# Tuning a nanobody against a phage tail tube protein

The target is a tail tube protein from an unclassified Caudoviricetes virus, possibly a single domain of it.

Target sequence: MEKLRRIMIGEKTYPFKIDLNVLEMVQEKYGSVKAFERELFGWRYRKDAEGKQMYSSDGVPMIYIVEPAVTAVKMILPAAVMEGLQIEADEHNRQMEEITEDYILHNCNVPYMDLCVMLQEEFSRCFAAKK

Starting nanobody, numbered sequentially along the chain: EVQLVESGGGLVQPGGSLRLSCAASGSILSRFPMAWYRQAPGKGRELVAGITVRGDTEYADSVKGRFTISRDNAKNTLYLQMNSLRPEDTAVYYCAFDLGFLSDEDNPEYWGQGTLVTVSS

Structure prediction before any mutation:
């Protein structure tokens, strides 16, 4: 049986998982998983005043770093937790625990940047063959 | 701007040690996983060691127990400590990070220029 990663919400830990079900929700909301990735990891393409992509002398697209977008975190955290709960419920032949998005968002005690890293790492696992 | 600069390479005898450094711009080390890669003459690029934002490390089997990846976020510097060096460790060593996992023409890998390590008697 697969052991899911867990995150503290309120006074107990909850499983969370990013899989095709969650990625479908991401694609539906953001139009592309690539656009969501930029928001979750916190970076932007650097454009000139005419809107053209700027490149380094080595031909690499220039970027700048920003904070991970709170809107991306708020979207994916509840989805991932509910997916994890559904997986565990199915595995143990039970009904999924009743929980709301608002409860998850109000009661996640993980410091924001640590939360972002946990979600970034789980997102990355969907594409594990990456260098 | 994003910048990675490796240093610390050189000529060393088998059994010797070197410490490689990678100076990284801004907050890169605290925001993205980092890695050391190497490329020996006539061979492809291979992963040597990686470190996550939270500090979890991984190593290629060929270097486990001999190499240690570490970082100092306050100095914006990634390190590779290389002990018990062997001739087969001869390669150009690169510091790298990647912006995303949907890597294609829009999400390139970011690499330094590399630093040469030569292990020979």
């Amino acid at each position: 049986m697969e052991k899911l990663r867990r995150i503290m919400i309120g006074e107990k830990t909850y499983p969370f998982k990013i899989d095709l079900n969650v990625l479908e929700m991401v694609q539906e909301k953001y139009g592309s998983v690539k656009a969501f990735e930029r928001e979750l990891f916190g970076w932007r393409y650097r454009k000139d005043a005419e809107g053209k992509q700027m490149y380094s002398s080595d031909g690499v697209p220039m970027i700048y770093i920003v904070e991970p977008a709170v809107t991306a975190v708020k979207m994916i955290l509840p989805a991932a937790v509910m997916e994890g709960l559904q997986i565990e419920a199915d595995e143990h032949n039970r009904q999924m625990e009743e929980i709301t998005e608002d409860y998850i968002l109000h009661n996640c005690n993980v410091p924001y940047m640590d939360l972002c890293v946990m979600l970034q790492e789980e997102f990355s696992r969907c594409f594990a063959a990456k260098k | 701007e994003v910048q990675l600069v490796e240093s610390g390479g050189g000529l060393v005898q088998p059994g010797g040690s070197l410490r490689l450094s990678c100076a990284a711009s801004g907050s890169i080390l605290s925001r993205f996983p980092m890695a050391w890669y190497r490329q020996a003459p006539g061979k492809g690029r291979e992963l040597v060691a990686g470190i996550t934002v939270r500090g979890d490390t991984e190593y290629a089997d060929s270097v486990k127990g001999r190499f240690t990846i570490s970082r100092d976020n306050a100095k914006n510097t990634l390190y590779l400590q290389m002990n018990s060096l062997r001739p087969e460790d001869t390669a150009v060593y690169y510091c790298a990070f990647d912006l995303g996992f949907l890597s294609d023409e829009d999400n390139p890998e970011y690499w330094g220029q590399g630093t040469l390590v030569t292990v020979s008697s």

Every structure and outcome here is a computer prediction, not a laboratory measurement.

## Mutant 1

We begin with Val53Leu in the binder's CDR2 and Gly100Ile, Phe101Leu and Ser103Asp in CDR3. Val53 rests on target Val117, Gly100 grazes target Glu37, and Ser103 has no stable partner. Phe101 lies against target Ser124 and Phe127, with a backbone hydrogen bond to Glu37.

With these replacements in place, predicted binding is weaker than for the starting design, which remains the running best. No reliable pose emerges, so the contacts cannot explain the loss.

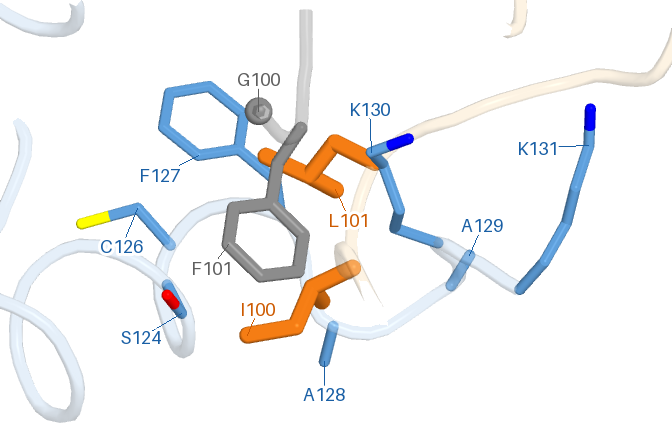
Phe101Leu and Gly100Ile overlaid on the earlier pose near target Ser124 and Phe127, with old side chains gray, new ones orange and target residues blue. Throughout, dashed lines are the polar contacts of just the one model drawn; only those that persist from model to model count as bonds in the text.

## Mutant 2

The binder's Leu102 nestles against target Val33, Lys34 and Phe127. If we introduce Leu102Ser, the prediction is looser binding, and we keep the leucine. The pose becomes uncertain, perhaps because this version of CDR3 relies on leucine's hydrophobic bulk to hold it in place.

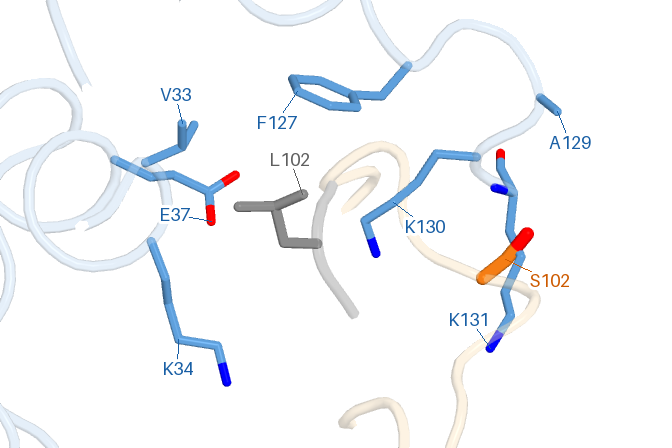
Leu102Ser overlaid on the earlier pose near target Val33, Lys34 and Phe127.

## Mutant 3

Next come Asp98Arg, Pro108Tyr and Glu109Tyr, all in CDR3. Pro108 brushes target Pro61, while the other two make no lasting contact.

Owing to this trio, the modelled complex strengthens greatly, giving a new running best. The pose shifts and binder Leu102 gains a backbone hydrogen bond to target Glu37, yet none of the new side chains grips the target. Removing a proline and two negative charges may let the loop settle differently.

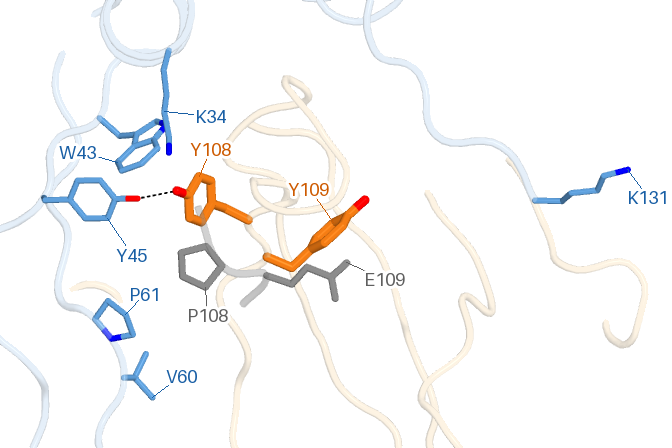
Pro108Tyr and Glu109Tyr with target Lys34, Trp43, Val60 and Pro61.

## Mutant 4

In the running best, binder Asn107 has no stable partner. The Asn107Glu variant gains predicted affinity and is carried forward. Glu107 forms a salt bridge with target Lys34, and pairing with that positive charge is the likely source of the gain.

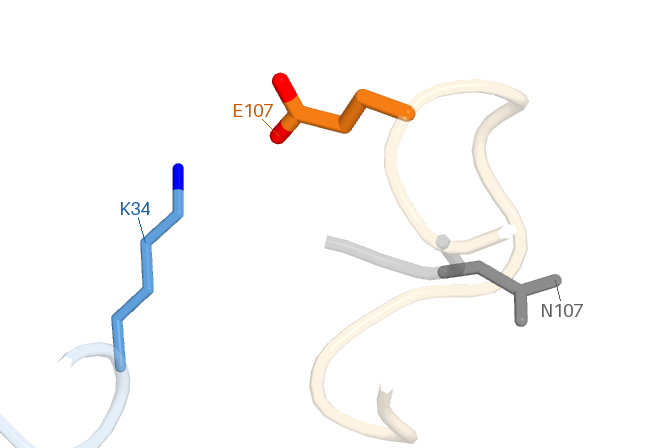
Asn107Glu beside target Lys34, with the old binder overlaid on the new pose.

## Mutant 5

This mutant combines Ser30Thr in CDR1 with Arg98Glu, Leu102Ala and Tyr108Leu. Ser30 and Arg98 make no lasting contact. Leu102 touches target Val33, Lys34, Glu37 and Phe127, and Tyr108 skims Lys34 and Glu37.

With all four in place, predicted binding is weaker than for the running best. Glu98 pairs with target Lys131, Leu108 reaches target Trp43 and Pro61, and Ala102 trades target Val33 for Phe123. However, binder Phe32 and Leu99 each lose a contact with Trp43, and binder Phe101 leaves target Ser124. These losses may outweigh the new salt bridge.

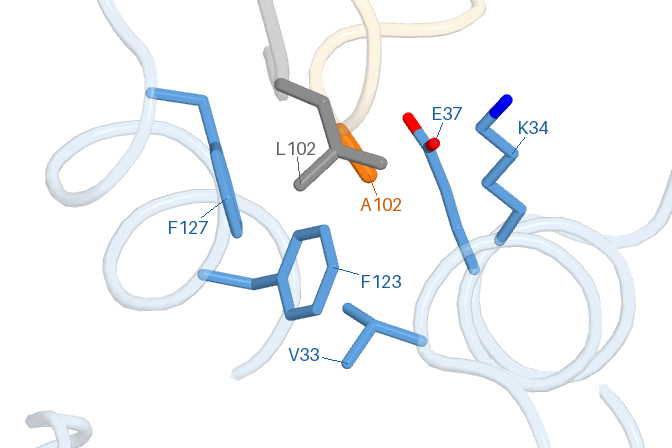
Leu102Ala among target Val33, Lys34, Phe123 and Phe127.

## Mutant 6

Now we try Val53Trp, Phe101Leu and Glu107Gln. Val53 sits on target Val117, Phe101 against target Phe41, Ser124 and Phe127, and Glu107 opposite target Lys34.

If we introduce these three, the prediction is much looser binding. The pose moves, and Trp53 meets target Glu121 and Ser124. Leu101 misses Phe41, neutral Gln107 gives up the salt bridge, and binder Arg54 slips off Val117. Any of these could contribute.

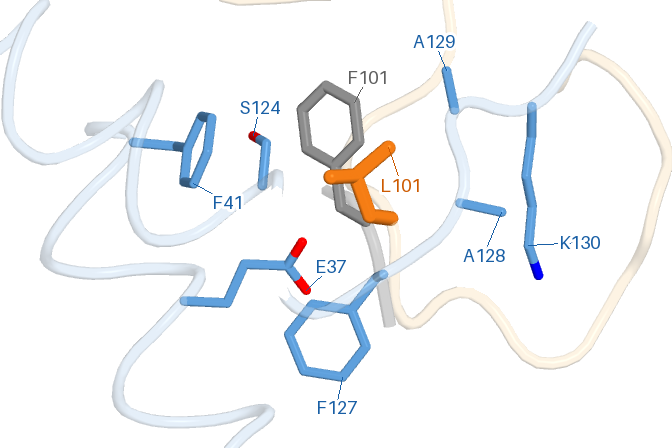
Phe101Leu with target Glu37, Phe41, Ser124 and Phe127.

## Mutant 7

Here CDR3 receives Leu99Tyr, Leu102Ser, Ser103Gly and Glu105Asp. Leu99 lies on target Trp43 and Ile63, with a backbone hydrogen bond to Trp43. Leu102 covers the patch from target Val33 to Phe127, while Ser103 and Glu105 lack stable partners.

Owing to this set, the modelled complex strengthens, and the mutant becomes the running best. Tyr99 keeps leucine's contacts, Ser102 adds a second hydrogen bond to target Glu37, and binder Tyr108 now leans on Trp43. Serine at 102 did poorly in mutant 2, so its value probably depends on the surrounding loop, where flexible Gly103 may help.

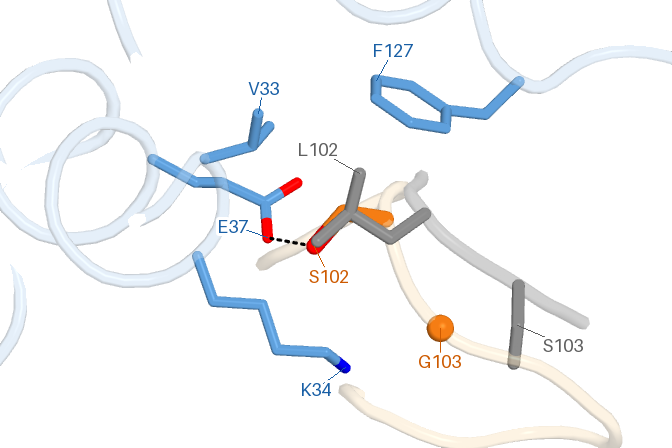
Leu102Ser and Ser103Gly near target Val33, Lys34, Glu37 and Phe127.

## Mutant 8

The replacements are Arg31Ile, Phe101Leu, Gly103Ala and Tyr109Gly. Arg31, in CDR1, hydrogen-bonds to the backbone of target Phe41 and Val66 and rests on Pro68. Phe101 sits by target Phe41 and Phe127, while Gly103 and Tyr109 graze target Lys34 and Val60, respectively.

This variant loses a great deal of predicted affinity and has no dependable pose. Isoleucine cannot supply arginine's side-chain hydrogen bonds, though that is only one possible cause.

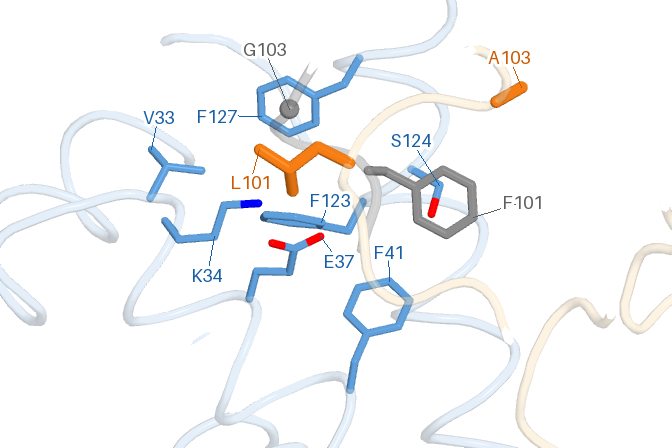
Phe101Leu and Gly103Ala near target Lys34, Glu37, Phe41 and Phe127.

## Mutant 9

The binder's Phe32, in CDR1, touches target Ile65. With Phe32Tyr in place, predicted binding is about the same as for the running best, so phenylalanine stays. Tyrosine keeps Ile65, touches target Phe41 and hydrogen-bonds to the backbone of Phe41 and Gly42. These bonds may only repay the cost of taking the hydroxyl out of water.

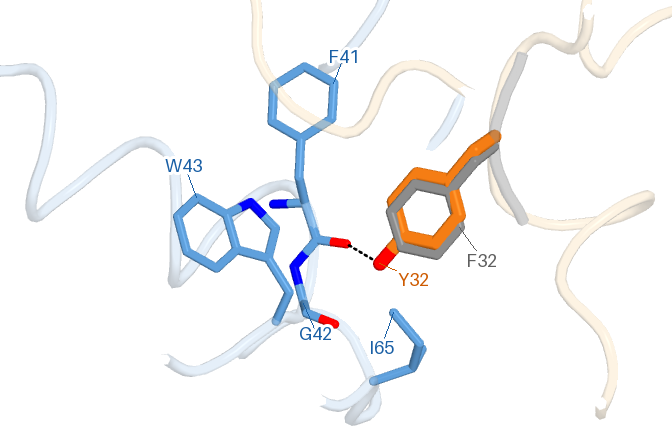
Phe32Tyr beside target Phe41, Gly42 and Ile65.

## Mutant 10

We combine Arg31Phe, Arg54Lys, Phe97Trp and Phe101Val. Arg31 holds the target backbone, and Arg54 touches target Val117 and forms a salt bridge with Glu121. Phe97 covers target Ile63 and Ile65, and Phe101 meets target Phe41, Ser124 and Phe127.

If we introduce all four, the prediction is much looser binding, without a trustworthy pose. Several contact points change together, so none can be singled out.

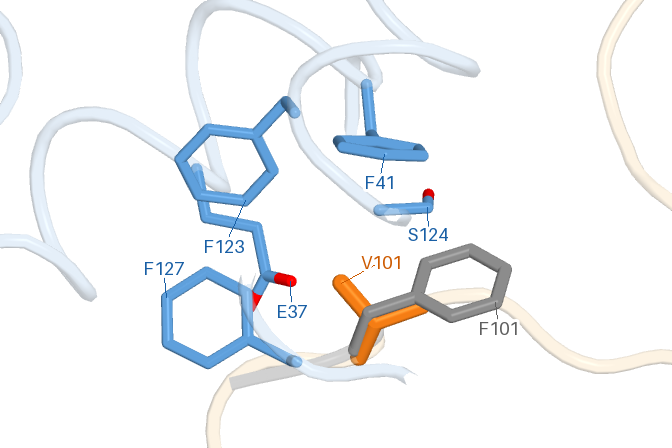
Phe101Val among target Phe41, Ser124 and Phe127.

## Mutant 11

The binder's Leu29, in CDR1, makes no lasting contact. After Leu29Phe, the modelled complex holds about as well as before, and the running best is unchanged. Phenylalanine finds no partner either, which probably explains the tolerance.

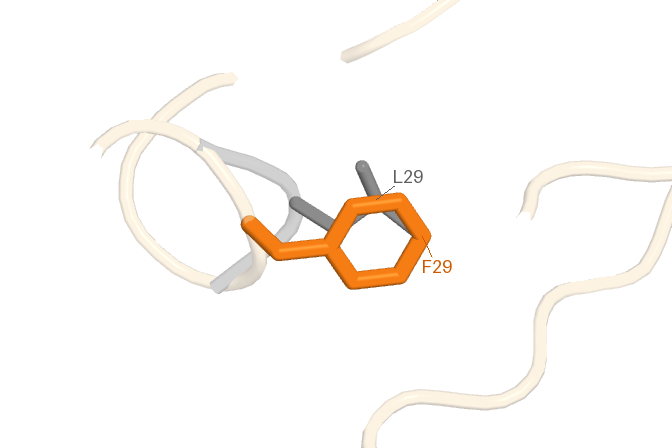
Leu29Phe, with no target residue near enough to draw.

## Mutant 12

Phe32Tyr returns with Ser30Thr and, in CDR2, Asp56Ser. Of the old residues, only Phe32 has a stable contact, with target Ile65.

This variant keeps its predicted affinity and does not displace the running best. Tyr32 again bonds to the backbone of target Phe41 and Gly42. Thr30 and Ser56 engage nothing, so they likely matter little.

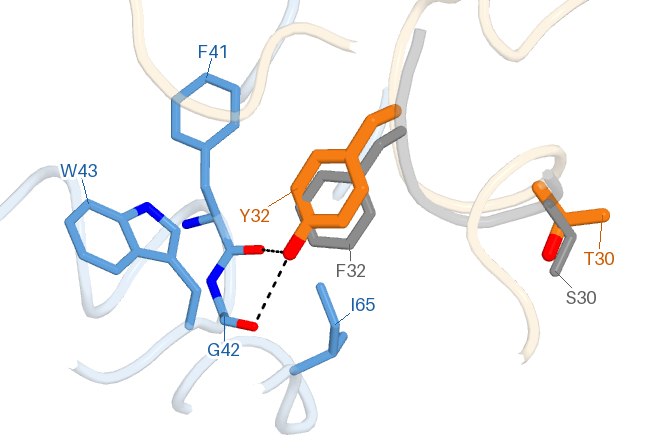
Phe32Tyr and Ser30Thr, with target Phe41, Gly42 and Ile65.

## Mutant 13

Arg31Asp changes only the binder residue that links the backbone of target Phe41 and Val66. With it in place, predicted binding is far weaker than for the running best, and the pose is unresolved. Backbone carbonyls suit a long hydrogen-bond donor such as arginine. Aspartate, like the isoleucine and phenylalanine tried earlier, presumably cannot fill that role.

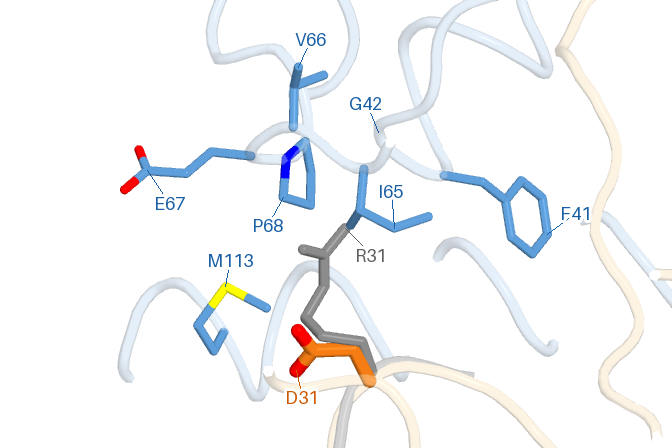
Arg31Asp overlaid on the earlier pose near target Phe41, Val66 and Pro68.

## Mutant 14

Next are Arg31Trp, Tyr99Phe, Tyr108Met and Tyr109Gly. Arg31 bonds to the target backbone, and Tyr99 lies on target Trp43 and Ile63. Tyr108 touches Trp43 and hydrogen-bonds to target Lys34, while Tyr109 brushes target Val60.

If we introduce this group, the prediction is much looser binding, with no reliable pose. Losing Arg31 may be enough, although the three tyrosines could also matter.

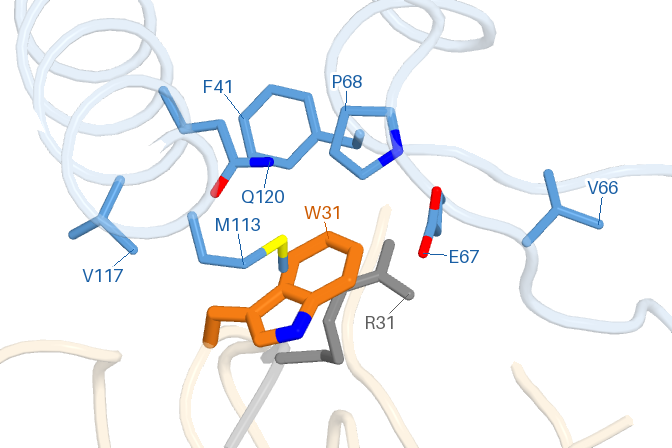
Arg31Trp near target Phe41, Val66, Pro68 and Met113.

## Mutant 15

Phe101Leu now comes alone, replacing the binder ring that lies against target Phe41, Ser124 and Phe127. Owing to this replacement, the modelled complex weakens sharply.

Leucine keeps Ser124, Phe127 and the backbone bond to target Glu37, but loses Phe41. The site seems to need a ring large enough to reach both target phenylalanines, which also fits the earlier mutants with leucine or valine here.

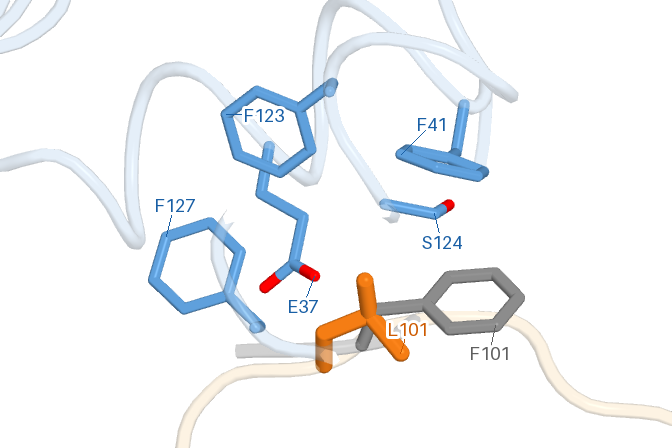
Phe101Leu among target Glu37, Phe41, Ser124 and Phe127.

## Mutant 16

This mutant carries Leu29Phe, Tyr99Leu, Ser102Leu and Tyr109Asn. Leu29 has no partner, and Tyr99 lies on target Trp43 and Ile63. Ser102 bonds to target Glu37 and touches Phe127, and Tyr109 skims target Val60.

The variant loses much of its predicted affinity. Leu99 retains tyrosine's contacts, and Leu102 regains target Val33 and Lys34 but gives up the side-chain bond to Glu37. Asn109 engages nothing, and binder Tyr108 leaves Trp43. Undoing part of mutant 7 and removing Tyr109 may both unsettle the loop.

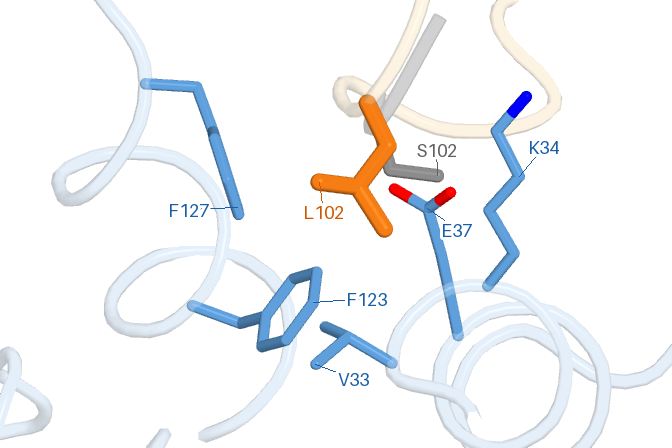
Ser102Leu among target Val33, Lys34, Glu37 and Phe127.

## Mutant 17

CDR3 receives Gly100Asp, Phe101Val, Tyr108Val and Tyr110Leu. Gly100 grazes target Glu37, Phe101 meets target Phe41 and Phe127, Tyr108 holds target Lys34 and Trp43, and Tyr110 brushes target Ile63.

With these in place, predicted binding is far weaker than for the running best, and no clear pose appears. Losing the ring at 101 is a likely cause, and Asp100 may also be repelled by Glu37.

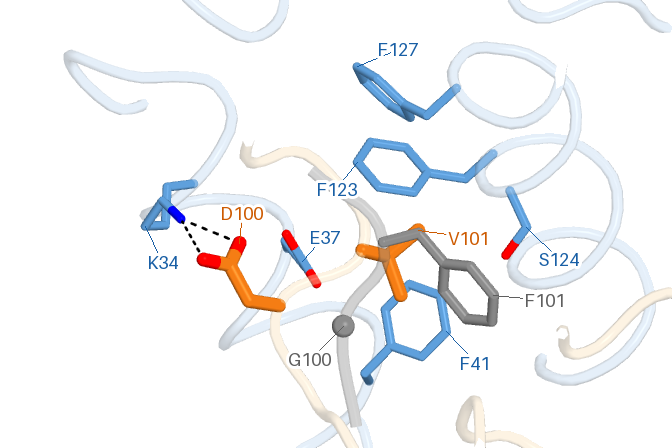
Phe101Val and Gly100Asp near target Glu37, Phe41 and Phe127.

## Mutant 18

Here we try Leu29Phe, Phe32Tyr and Tyr109Leu. Leu29 has no partner, Phe32 touches target Ile65, and Tyr109 skims target Val60.

If we introduce these three, the prediction is much looser binding. Tyr32 bonds to the backbone of target Phe41, while Leu109 rests on Val60 and pairs its backbone with that of target Ile63. The pose shifts, taking binder Val53 off target Val117 and bringing binder Arg54 near the like-charged target Arg5. The first two replacements were harmless separately, so suspicion falls on Tyr109Leu, though it is never tested alone.

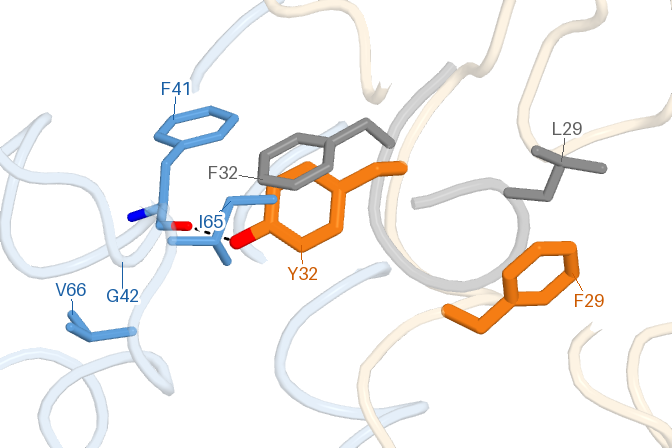
Phe32Tyr and Leu29Phe, with target Phe41, Gly42 and Ile65.

## What this target wants from a binder

The best design overall is mutant 7, which is predicted to bind far more strongly than the starting nanobody. It carries Asp98Arg, Leu99Tyr, Leu102Ser, Ser103Gly, Glu105Asp, Asn107Glu, Pro108Tyr and Glu109Tyr, all in CDR3.

Final sequence: EVQLVESGGGLVQPGGSLRLSCAASGSILSRFPMAWYRQAPGKGRELVAGITVRGDTEYADSVKGRFTISRDNAKNTLYLQMNSLRPEDTAVYYCAFRYGFSGDDDEYYYWGQGTLVTVSS

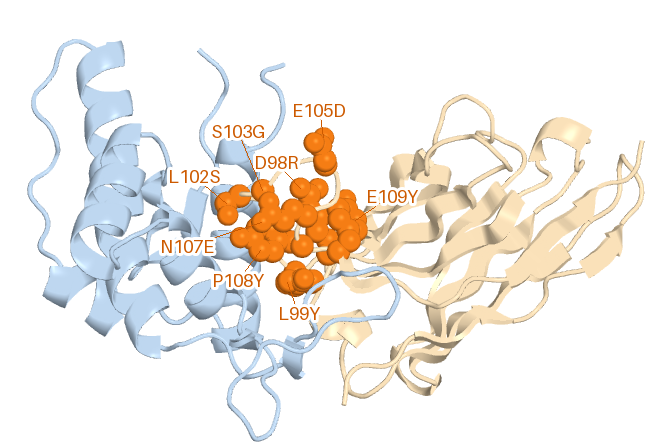
The final complex, with the target pale blue, the binder pale orange and the changed side chains as orange spheres.

The predictions favor arginine at binder position 31, bonding to the backbone of target Phe41 and Val66, and phenylalanine at 101, reaching target Phe41 and Phe127. They also favor glutamate at 107, opposite target Lys34. Single replacements support all three choices.

Less direct evidence favors aromatic residues at binder positions 97, 99 and 108 over the target's Trp43, Ile63 and Ile65. Binder Val53 and Arg54 cover target Val117, with Arg54 also pairing with Glu121. Serine at binder position 102 suits target Glu37, but apparently only within the remodelled loop. Tyrosine at 109 seems worth keeping despite its slight contact.

The predictions tolerate phenylalanine at binder position 29, tyrosine at 32 and the small polar replacements at 30 and 56. They argue against replacing Arg31, shrinking Phe101 or neutralizing Glu107, and against assuming that an extra contact improves a design.